Biochemist: Which surface of the target, a DUF3768 domain-containing protein from Acaryochloris, does this antibody Fv cover? These are the sequences.

Target: MTITEATQATTIAQLNDRFRQGDHTLGQVYTTQLVQGLSSEEQQELFRLVRTFDDFNLSNDPRGEHNFGRIKFKGEVFNFKIDYYSPDLIHGSEDPEDLTITIRVLTLMHSSEY

Starting Fv: VH: QVQLQESGPGLVKPSETLSLTCTVSGFSVSNSNFHWVRQAPGKGLEWLGVIFDSDLIYYNTPFTSRLTISVDTSKNQFSLKLSSVTAADTAVYYCARTDDYAIAHWGQGTLVTVSS VL: EIVLTQSPDFQSVTPKEKVTITCRASQSVSDALHWYQQKPDQSPKLLIKHADELESGIPSRFSGSGSGTDFTLTINSLEAEDAATYYCQQNREAPVTFGQGTKLEIK

Predicted complex (target, then binder):
């Protein structure tokens, strides 16, 4: 493995995976009203499903960025979505692979809120 | 309500280009994912390709050299061109739309016959 | 390319009986497996999405199960109008593929 592959900014998918799996130095995490209405134990389990999610496919991830996922939980469907912002949190990032100009935002929501 | 309608010539000569248009109502072609699927008489369903959000296109492997999918956002239409057709391309052609990451809405289909 | 193999190819069935159709994928498609019904001279109609989710407006006698490589469509109490050809379809990865179809006829 070259130093470029191991030590530099990885593909967008690898950065999104790191963020989703708990590296919150890359951005911020939000929940919507229906997720906030779940019990503390249910929210913890739902976030565990988000962290361990690996079911990226053509239907939910056509660009291969790992920035969206669909989770079945207790008979309901929830989504997570990762957006890329510039540090002002208003405008989109010009380069999602450049961590110096990108803040990621993960939103966990019920599918009806998407 | 989403509606899809295929249109185009029902008869195409061998070696020429098959050209079809799908007219979409109820949703914008820019904000949805659309497929072309065909079915030869008495045969199963064969996927041809998909366009995501009028931008990203995937083609089925055997068709990559002959098939073009394109979109006209001003007319809310997307189109199929299949070049160098033979009798094996005789089929009912469907356009269809993804909803909730599954192909949920289908046009009525249009028969295209490739014959001299 | 992911090959979907349905079983059986053809089945003649009695009304009110339970019908089971299987679909086997050549590699895992997780739950990205969907079921369609097609009656003669009609467009395909989505029945089941994401392996086990009943599409709105589809009768509850239809159900789906499975994950990974082995999937089942079940018609719990067959009605005469269910005579049709049934297809499974995966969109786990391009190219999108369909099974070869299972034709159900009424005895």
């Amino acid at each position: 493995m070259t130093i470029t592959e191991a030590t530099q900014a990885t593909t967008i998918a690898q950065l999104n995976d790191r963020f989703r799996q708990g590296d919150h130095t890359l951005g911020q995490v939000y929940t919507t009203q229906l997720v906030q209405g779940l019990s503390s134990e249910e929210q913890q389990e739902l976030f565990r499903l988000v962290r361990t999610f690996d079911d990226f496919n053509l239907s939910n991830d056509p660009r291969g960025e790992h920035n969206f996922g669909r989770i079945k939980f207790k008979g309901e469907v929830f989504n997570f979505k990762i957006d890329y912002y510039s540090p002002d949190l208003i405008h989109g990032s010009e380069d999602p692979e450049d961590l110096t100009i990108t803040i990621r935002v993960l939103t966990l929501m019920h599918s009806s809120e998407y | 309500q989403v509606q899809l309608q295929e249109s185009g010539p029902g008869l195409v000569k061998p070696s020429e280009t098959l050209s079809l248009t799908c007219t979409v109502s109820g949703f914008s072609v820019s904000n949805s994912n659309f497929h072309w699927v065909r079915q030869a008489p008495g045969k199963g369903l064969e996927w041809l390709g998909v366009i995501f959000d009028s931008d990203l296109i995937y083609y089925n492997t055997p068709f990559t050299s002959r098939l073009t999918i394109s979109v006209d956002t001003s007319k809310n239409q997307f189109s199929l061109k299949l070049s160098s057709v033979t009798a094996a391309d005789t089929a009912v052609y469907y356009c269809a739309r993804t909803d909730d990451y599954a192909i949920a809405h289908w046009g009525q289909g249009t028969l295209v016959t490739v014959s001299s | 390319e992911i090959v979907l193999t349905q079983s059986p190819d053809f089945q003649s069935v009695t009304p009110k009986e339970k019908v089971t159709i299987t679909c086997r994928a050549s590699q895992s498609v997780s739950d990205a497996l969907h079921w369609y019904q097609q009656k003669p001279d009609q467009s395909p109609k989505l029945l089941i999405k994401h392996a086990d989710e009943l599409e709105s407006g589809i009768p509850s006698r239809f159900s789906g199960s499975g994950s990974g490589t082995d999937f089942t469509l079940t018609i719990n109490s067959l009605e005469a109008e269910d005579a049709a050809t049934y297809y499974c379809q995966q969109n786990r990865e391009a190219p999108v593929t369909f099974g070869q179809g299972t034709k159900l006829e009424i005895k």

Structural biologist: It covers target loop residues from Asp55 to Arg63, along with the strand residues Phe68, Arg70 and Lys72. All structures and outcomes here are predictions, with nothing measured at the bench. HC and LC mark the binder's heavy and light chains, each numbered sequentially.

Biochemist: What happens with HC L56T?

Structural biologist: HC Leu56, in CDR-H2, rests against target Pro62 and Arg63. Computed binding goes down sharply. The mutant has no reliable pose, but threonine may be too short and polar to cover those residues.

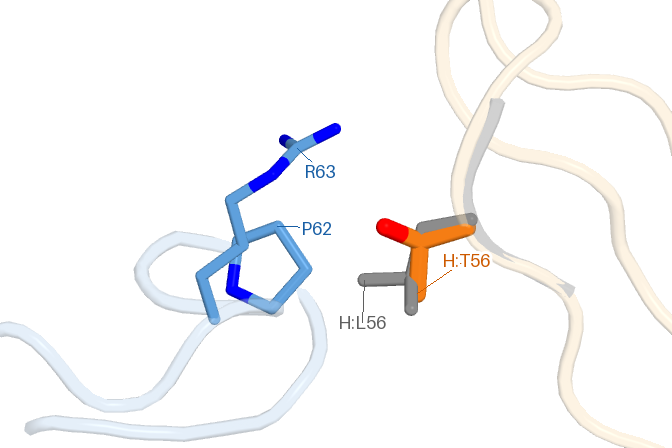
HC L56T is overlaid on the parent pose near target Pro62 and Arg63, with the old side chain gray, the new one orange and target residues blue. Here and below, any dashes link polar atoms that lie close in one sampled model; some don't hold up in repeat predictions, and the text doesn't count them.

Biochemist: And HC F52W, in the same loop?

Structural biologist: HC Phe52 lies against target Leu58 and Pro62. The mutant ranks far worse and cannot be placed with confidence. Tryptophan's larger ring may not fit this nonpolar patch.

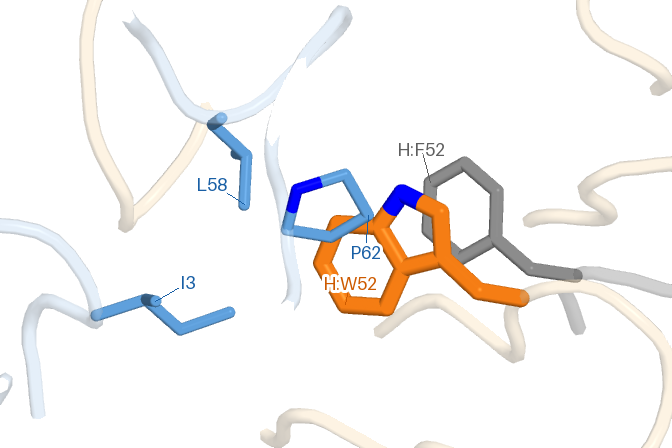
HC F52W is shown with target Ile3, Leu58 and Pro62.

Biochemist: What about HC F52M?

Structural biologist: This swaps the ring on target Leu58 and Pro62 for a flexible chain. The predicted effect is strongly negative, with no dependable pose. Phenylalanine's shape seems to matter as well as its hydrophobicity.

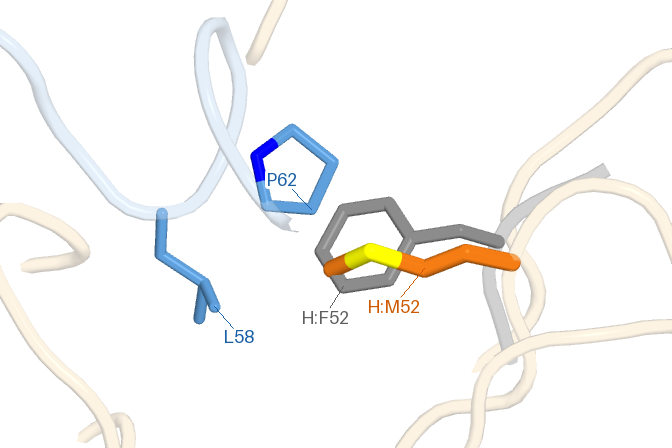
HC F52M is shown with target Leu58 and Pro62.

Biochemist: How does HC F52N/Y101S fare?

Structural biologist: Besides that phenylalanine, it replaces HC Tyr101 in CDR-H3, which contacts target Ser59, Asn60 and Phe68. It ranks far worse, and its placement is uncertain. Losing two rings probably removes packing, though their shares cannot be separated.

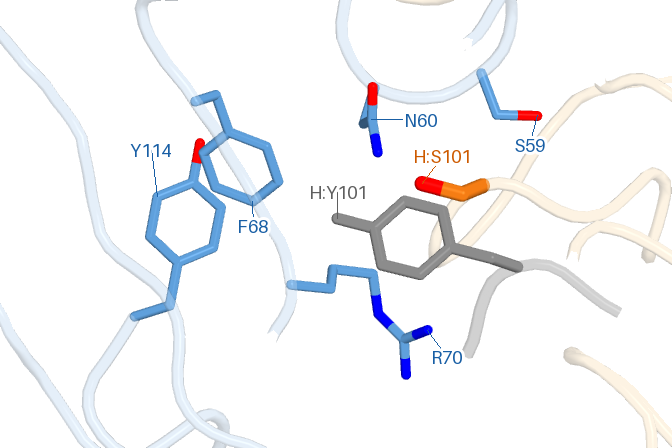
HC Y101S appears with target Ser59, Asn60, Phe68 and Arg70.

Biochemist: And HC Y101W with LC D52F?

Structural biologist: The same tyrosine changes along with LC Asp52, a CDR-L2 residue salt-bridged to target Lys72. The pair is expected to hurt badly. No trustworthy pose emerges; extra bulk, the lost charge or both could be responsible.

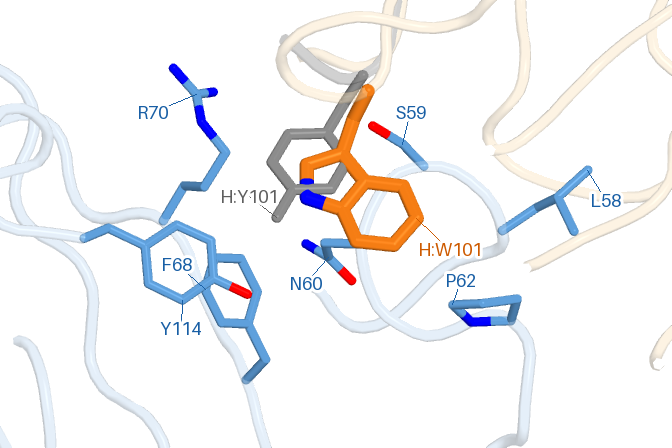
HC Y101W appears with target residues including Ser59, Asn60 and Phe68.

Biochemist: What does HC D55Y do?

Structural biologist: HC Asp55 forms a salt bridge from CDR-H2 to target Arg63. Computed binding drops steeply. The new contacts are uncertain, but a neutral tyrosine cannot replace that charge pairing, which may explain the drop.

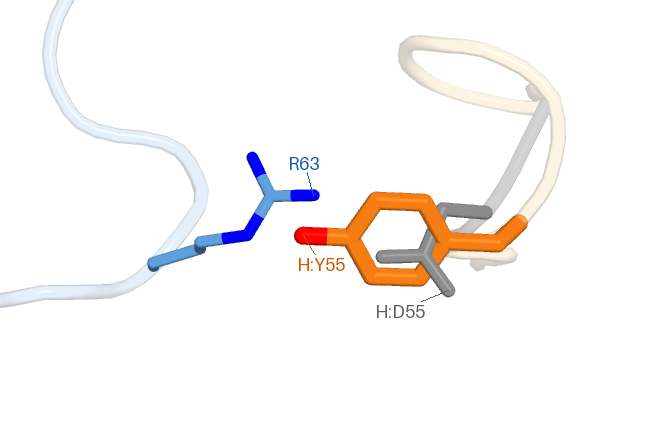
HC D55Y is overlaid on the parent pose beside target Arg63.

Biochemist: And nearby, HC D53F?

Structural biologist: HC Asp53 has no consistent contact with the target. The mutant ranks far worse and lacks a reliable pose. The contacts do not explain this.

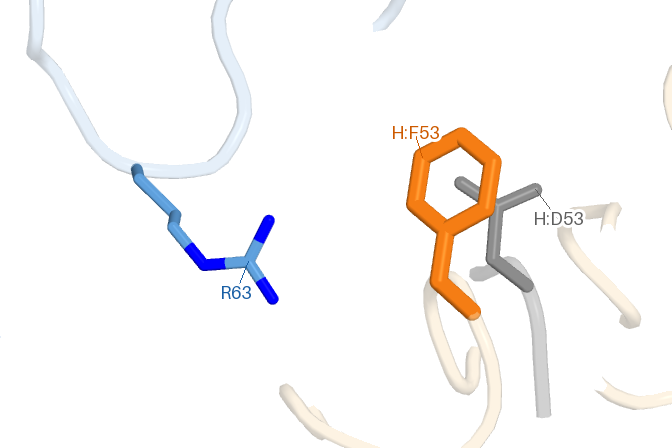
HC D53F is shown with target Arg63.

Biochemist: What about LC D52N/E53R?

Structural biologist: Both CDR-L2 acids pair with target Lys72, and LC Glu53 also pairs with target Arg70. The predicted effect is strongly negative, so the starting Fv remains the parent sequence. The pose is unresolved, but removing two acids and adding arginine plausibly sets up repulsion with this basic patch.

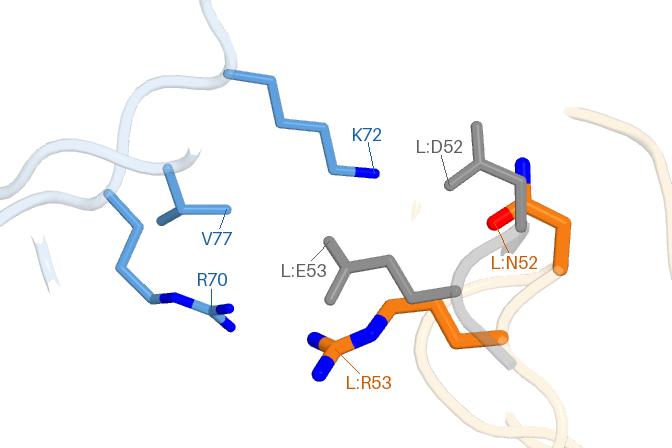
LC D52N/E53R is shown with target Arg70, Lys72 and Val77.

Biochemist: How about LC N91F/R92Y, in CDR-L3?

Structural biologist: LC Asn91 only grazes target Asn57, Leu58 and Ser59, while LC Arg92 hydrogen-bonds to the backbone of target Phe56 and Leu58. Computed binding goes up, and this becomes the parent sequence.

LC Phe91 lies against target Leu58 and Ser59, with a backbone hydrogen bond to the latter. LC Tyr92 contacts target Asn57 and keeps the backbone bond to target Leu58. Elsewhere, HC Asp53 gains a salt bridge to target Arg63. Fuller packing along the loop probably helps, though neither mutation is isolated.

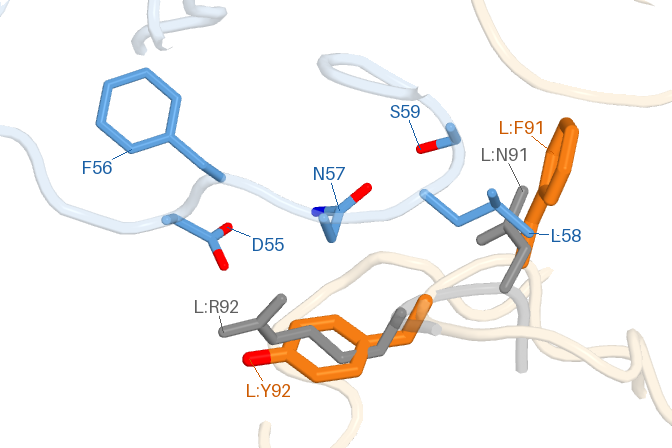
LC N91F/R92Y is shown along target Asp55 through Ser59.

Biochemist: From there, what does LC Y92P do?

Structural biologist: It removes the ring touching target Asn57, at the position backbone-bonded to target Leu58. The ranking is essentially unchanged, so tyrosine stays. Proline keeps both contacts, suggesting that an aromatic ring is dispensable. A backbone hydrogen bond to target Ser59 is lost at LC Phe91, and another appears at HC Tyr101.

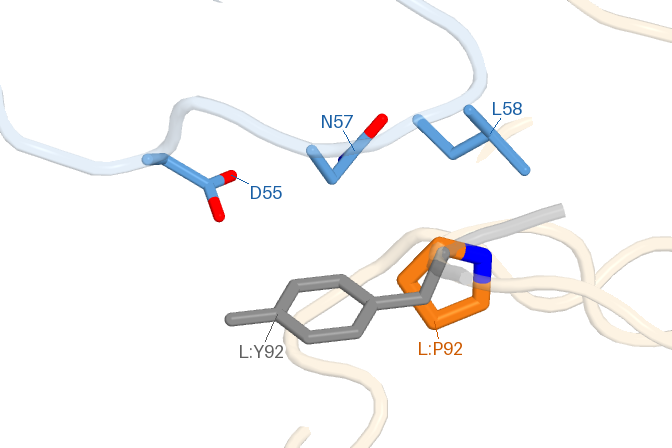
LC Y92P appears with target Asp55, Asn57 and Leu58.

Biochemist: And LC A32V?

Structural biologist: LC Ala32, in CDR-L1, just brushes target Asn57. The mutant ranks far better and becomes the parent sequence. Valine makes only glancing contact with target Asp55, Asn57 and Ser59. It may fill space or steady the loop, but such light contacts hardly explain so large a gain.

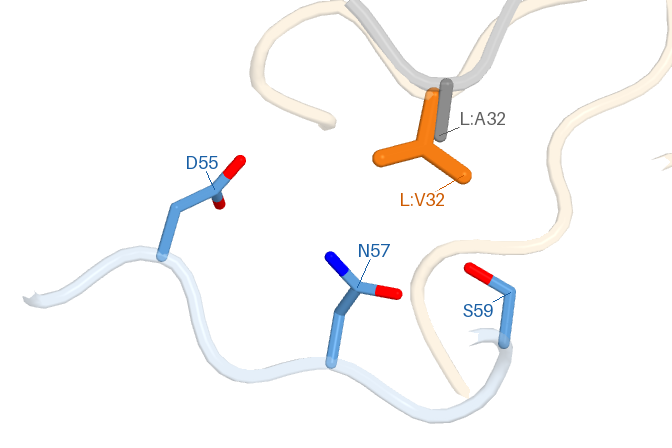
LC A32V appears with target Asp55, Asn57 and Ser59.

Biochemist: What about LC S30K, in that same loop?

Structural biologist: LC Ser30 hydrogen-bonds to target Asp55. Computed binding holds level, and serine stays. Lysine leans on target Asp55 and gives target Asp54 a salt bridge and a hydrogen bond to its backbone, while LC Val32 settles against target Asn57. The cost of ordering and desolvating lysine may cancel those gains.

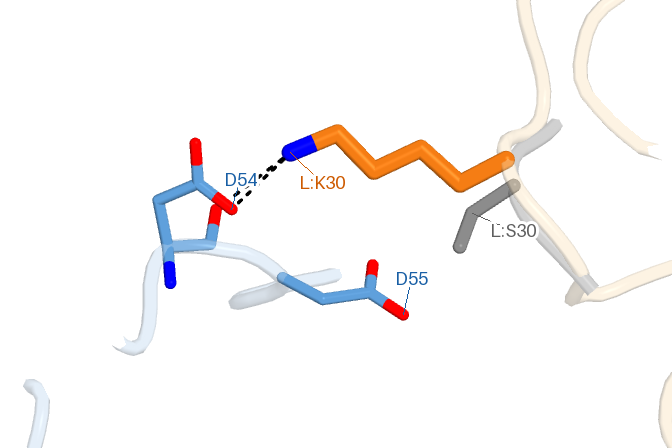
LC S30K is shown with target Asp54 and Asp55.

Biochemist: How does LC D31E/E53I compare?

Structural biologist: LC Asp31 pairs with target Lys72 but sits near the like-charged target Asp55, and LC Glu53 bridges target Arg70 and Lys72. The combination is expected to hurt and is not kept. LC Glu31 retains its salt bridge without the close like charge, whereas LC Ile53 touches target Lys72 but loses both bridges. That loss is a plausible cause, though the mutations come together.

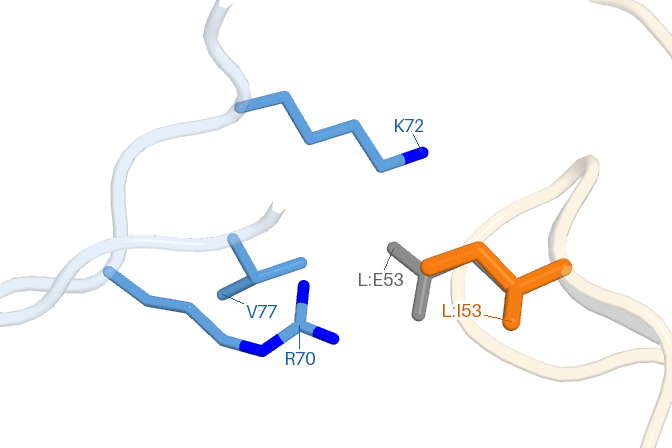
LC E53I is shown with target Arg70, Lys72 and Val77.

Biochemist: And HC Y101L?

Structural biologist: HC Tyr101 still lies against target Ser59, Asn60 and Phe68. The predicted effect is positive, and leucine enters the parent sequence. It keeps those contacts and adds target Arg70, although the framework residue LC Lys49 now sits near that same positive charge. A compact aliphatic side chain may simply fit better here.

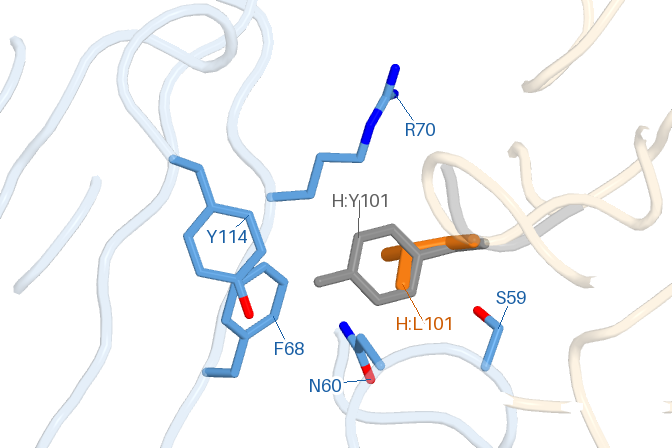
HC Y101L appears with target Ser59, Asn60, Phe68 and Arg70.

Biochemist: What happens with HC T98N plus LC S30R?

Structural biologist: HC Thr98, in CDR-H3, makes no lasting target contact, and LC Ser30 has its hydrogen bond to target Asp55. The mutant ranks about the same, so neither mutation is kept. HC Asn98 also lacks steady contact, while LC Arg30 forms salt bridges to target Asp54 and Asp55. As with lysine, added charge pairs seem to bring little, unless the two mutations offset each other.

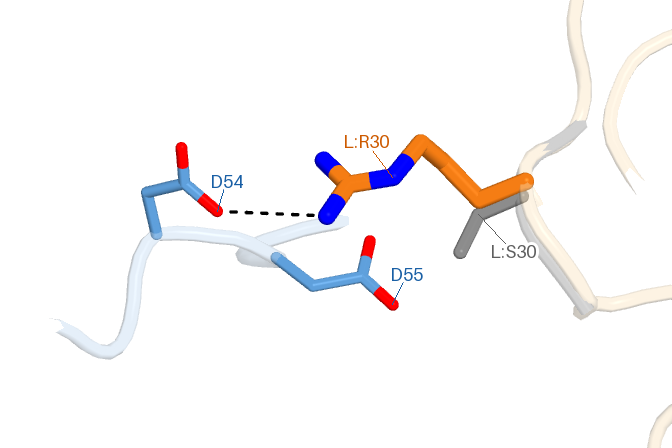
LC S30R appears with target Asp54 and Asp55.

Biochemist: What about LC V32Y?

Structural biologist: In this parent sequence, LC Val32 lightly touches target Asn57 and Ser59. The predicted effect is neutral, and valine stays. Tyrosine presses against both and hydrogen-bonds to target Asn60, while LC Phe91 and LC Tyr92 gain hydrogen bonds to target Ser59 and Asp55, respectively. Perhaps valine already captures the benefit of being larger than alanine.

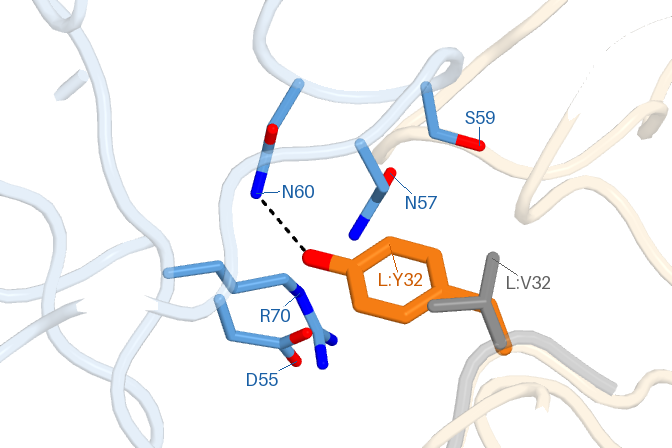
LC V32Y is shown with target residues including Asn57, Ser59 and Asn60.

Biochemist: And LC Y92T?

Structural biologist: LC Tyr92 rests on target Asn57 and shares a backbone hydrogen bond with target Leu58. Computed binding hardly moves, so tyrosine remains. Threonine loses the packing but keeps the bond, which suggests the main chain matters more here.

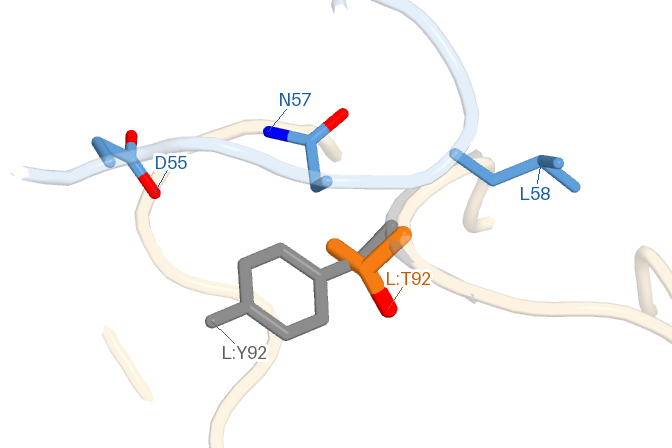
LC Y92T is shown with target Asp55, Asn57 and Leu58.

Biochemist: Which design ranks best overall?

Structural biologist: The one carrying HC Y101L and LC A32V/N91F/R92Y. It ranks far better than the start, with a confidently predicted interface.

Its sequence: VH: QVQLQESGPGLVKPSETLSLTCTVSGFSVSNSNFHWVRQAPGKGLEWLGVIFDSDLIYYNTPFTSRLTISVDTSKNQFSLKLSSVTAADTAVYYCARTDDLAIAHWGQGTLVTVSS VL: EIVLTQSPDFQSVTPKEKVTITCRASQSVSDVLHWYQQKPDQSPKLLIKHADELESGIPSRFSGSGSGTDFTLTINSLEAEDAATYYCQQFYEAPVTFGQGTKLEIK

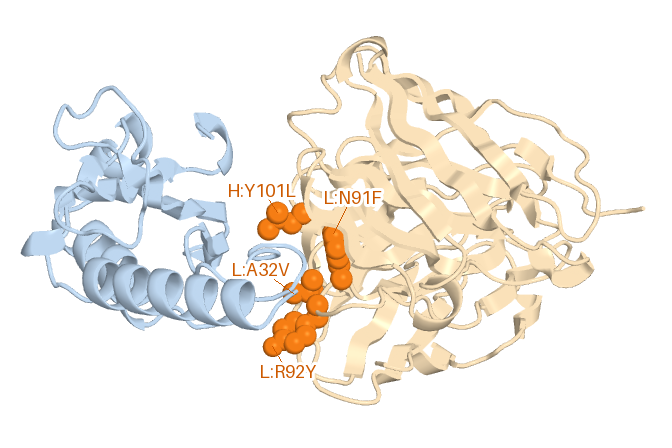
The whole final complex shows the target in pale blue, the binder in pale orange and side chains that differ from the start as orange spheres.

Biochemist: So what does this target want from a binder?

Structural biologist: The predictions favor well-fitted nonpolar side chains over the target loop: HC Phe52 and HC Leu56 around target Pro62, LC Phe91 on target Leu58, and HC Leu101 reaching target Phe68. HC Tyr58 also contacts that loop, though no mutant tests it. Valine or tyrosine is preferred to alanine at LC 32.

They also favor acids facing the target's basic residues: HC Asp53 and HC Asp55 toward target Arg63, and LC Asp52 and LC Glu53 toward the patch of target Arg70 and Lys72, joined by LC Asp31 and the untested HC Asp100. LC 30 tolerates a positive charge, and LC 92 accepts tyrosine, proline or threonine with its backbone bond intact. The predictions argue against replacing HC Phe52 even with tryptophan or methionine, putting a small polar residue at HC 56, or stripping the acids from CDR-H2 and CDR-L2.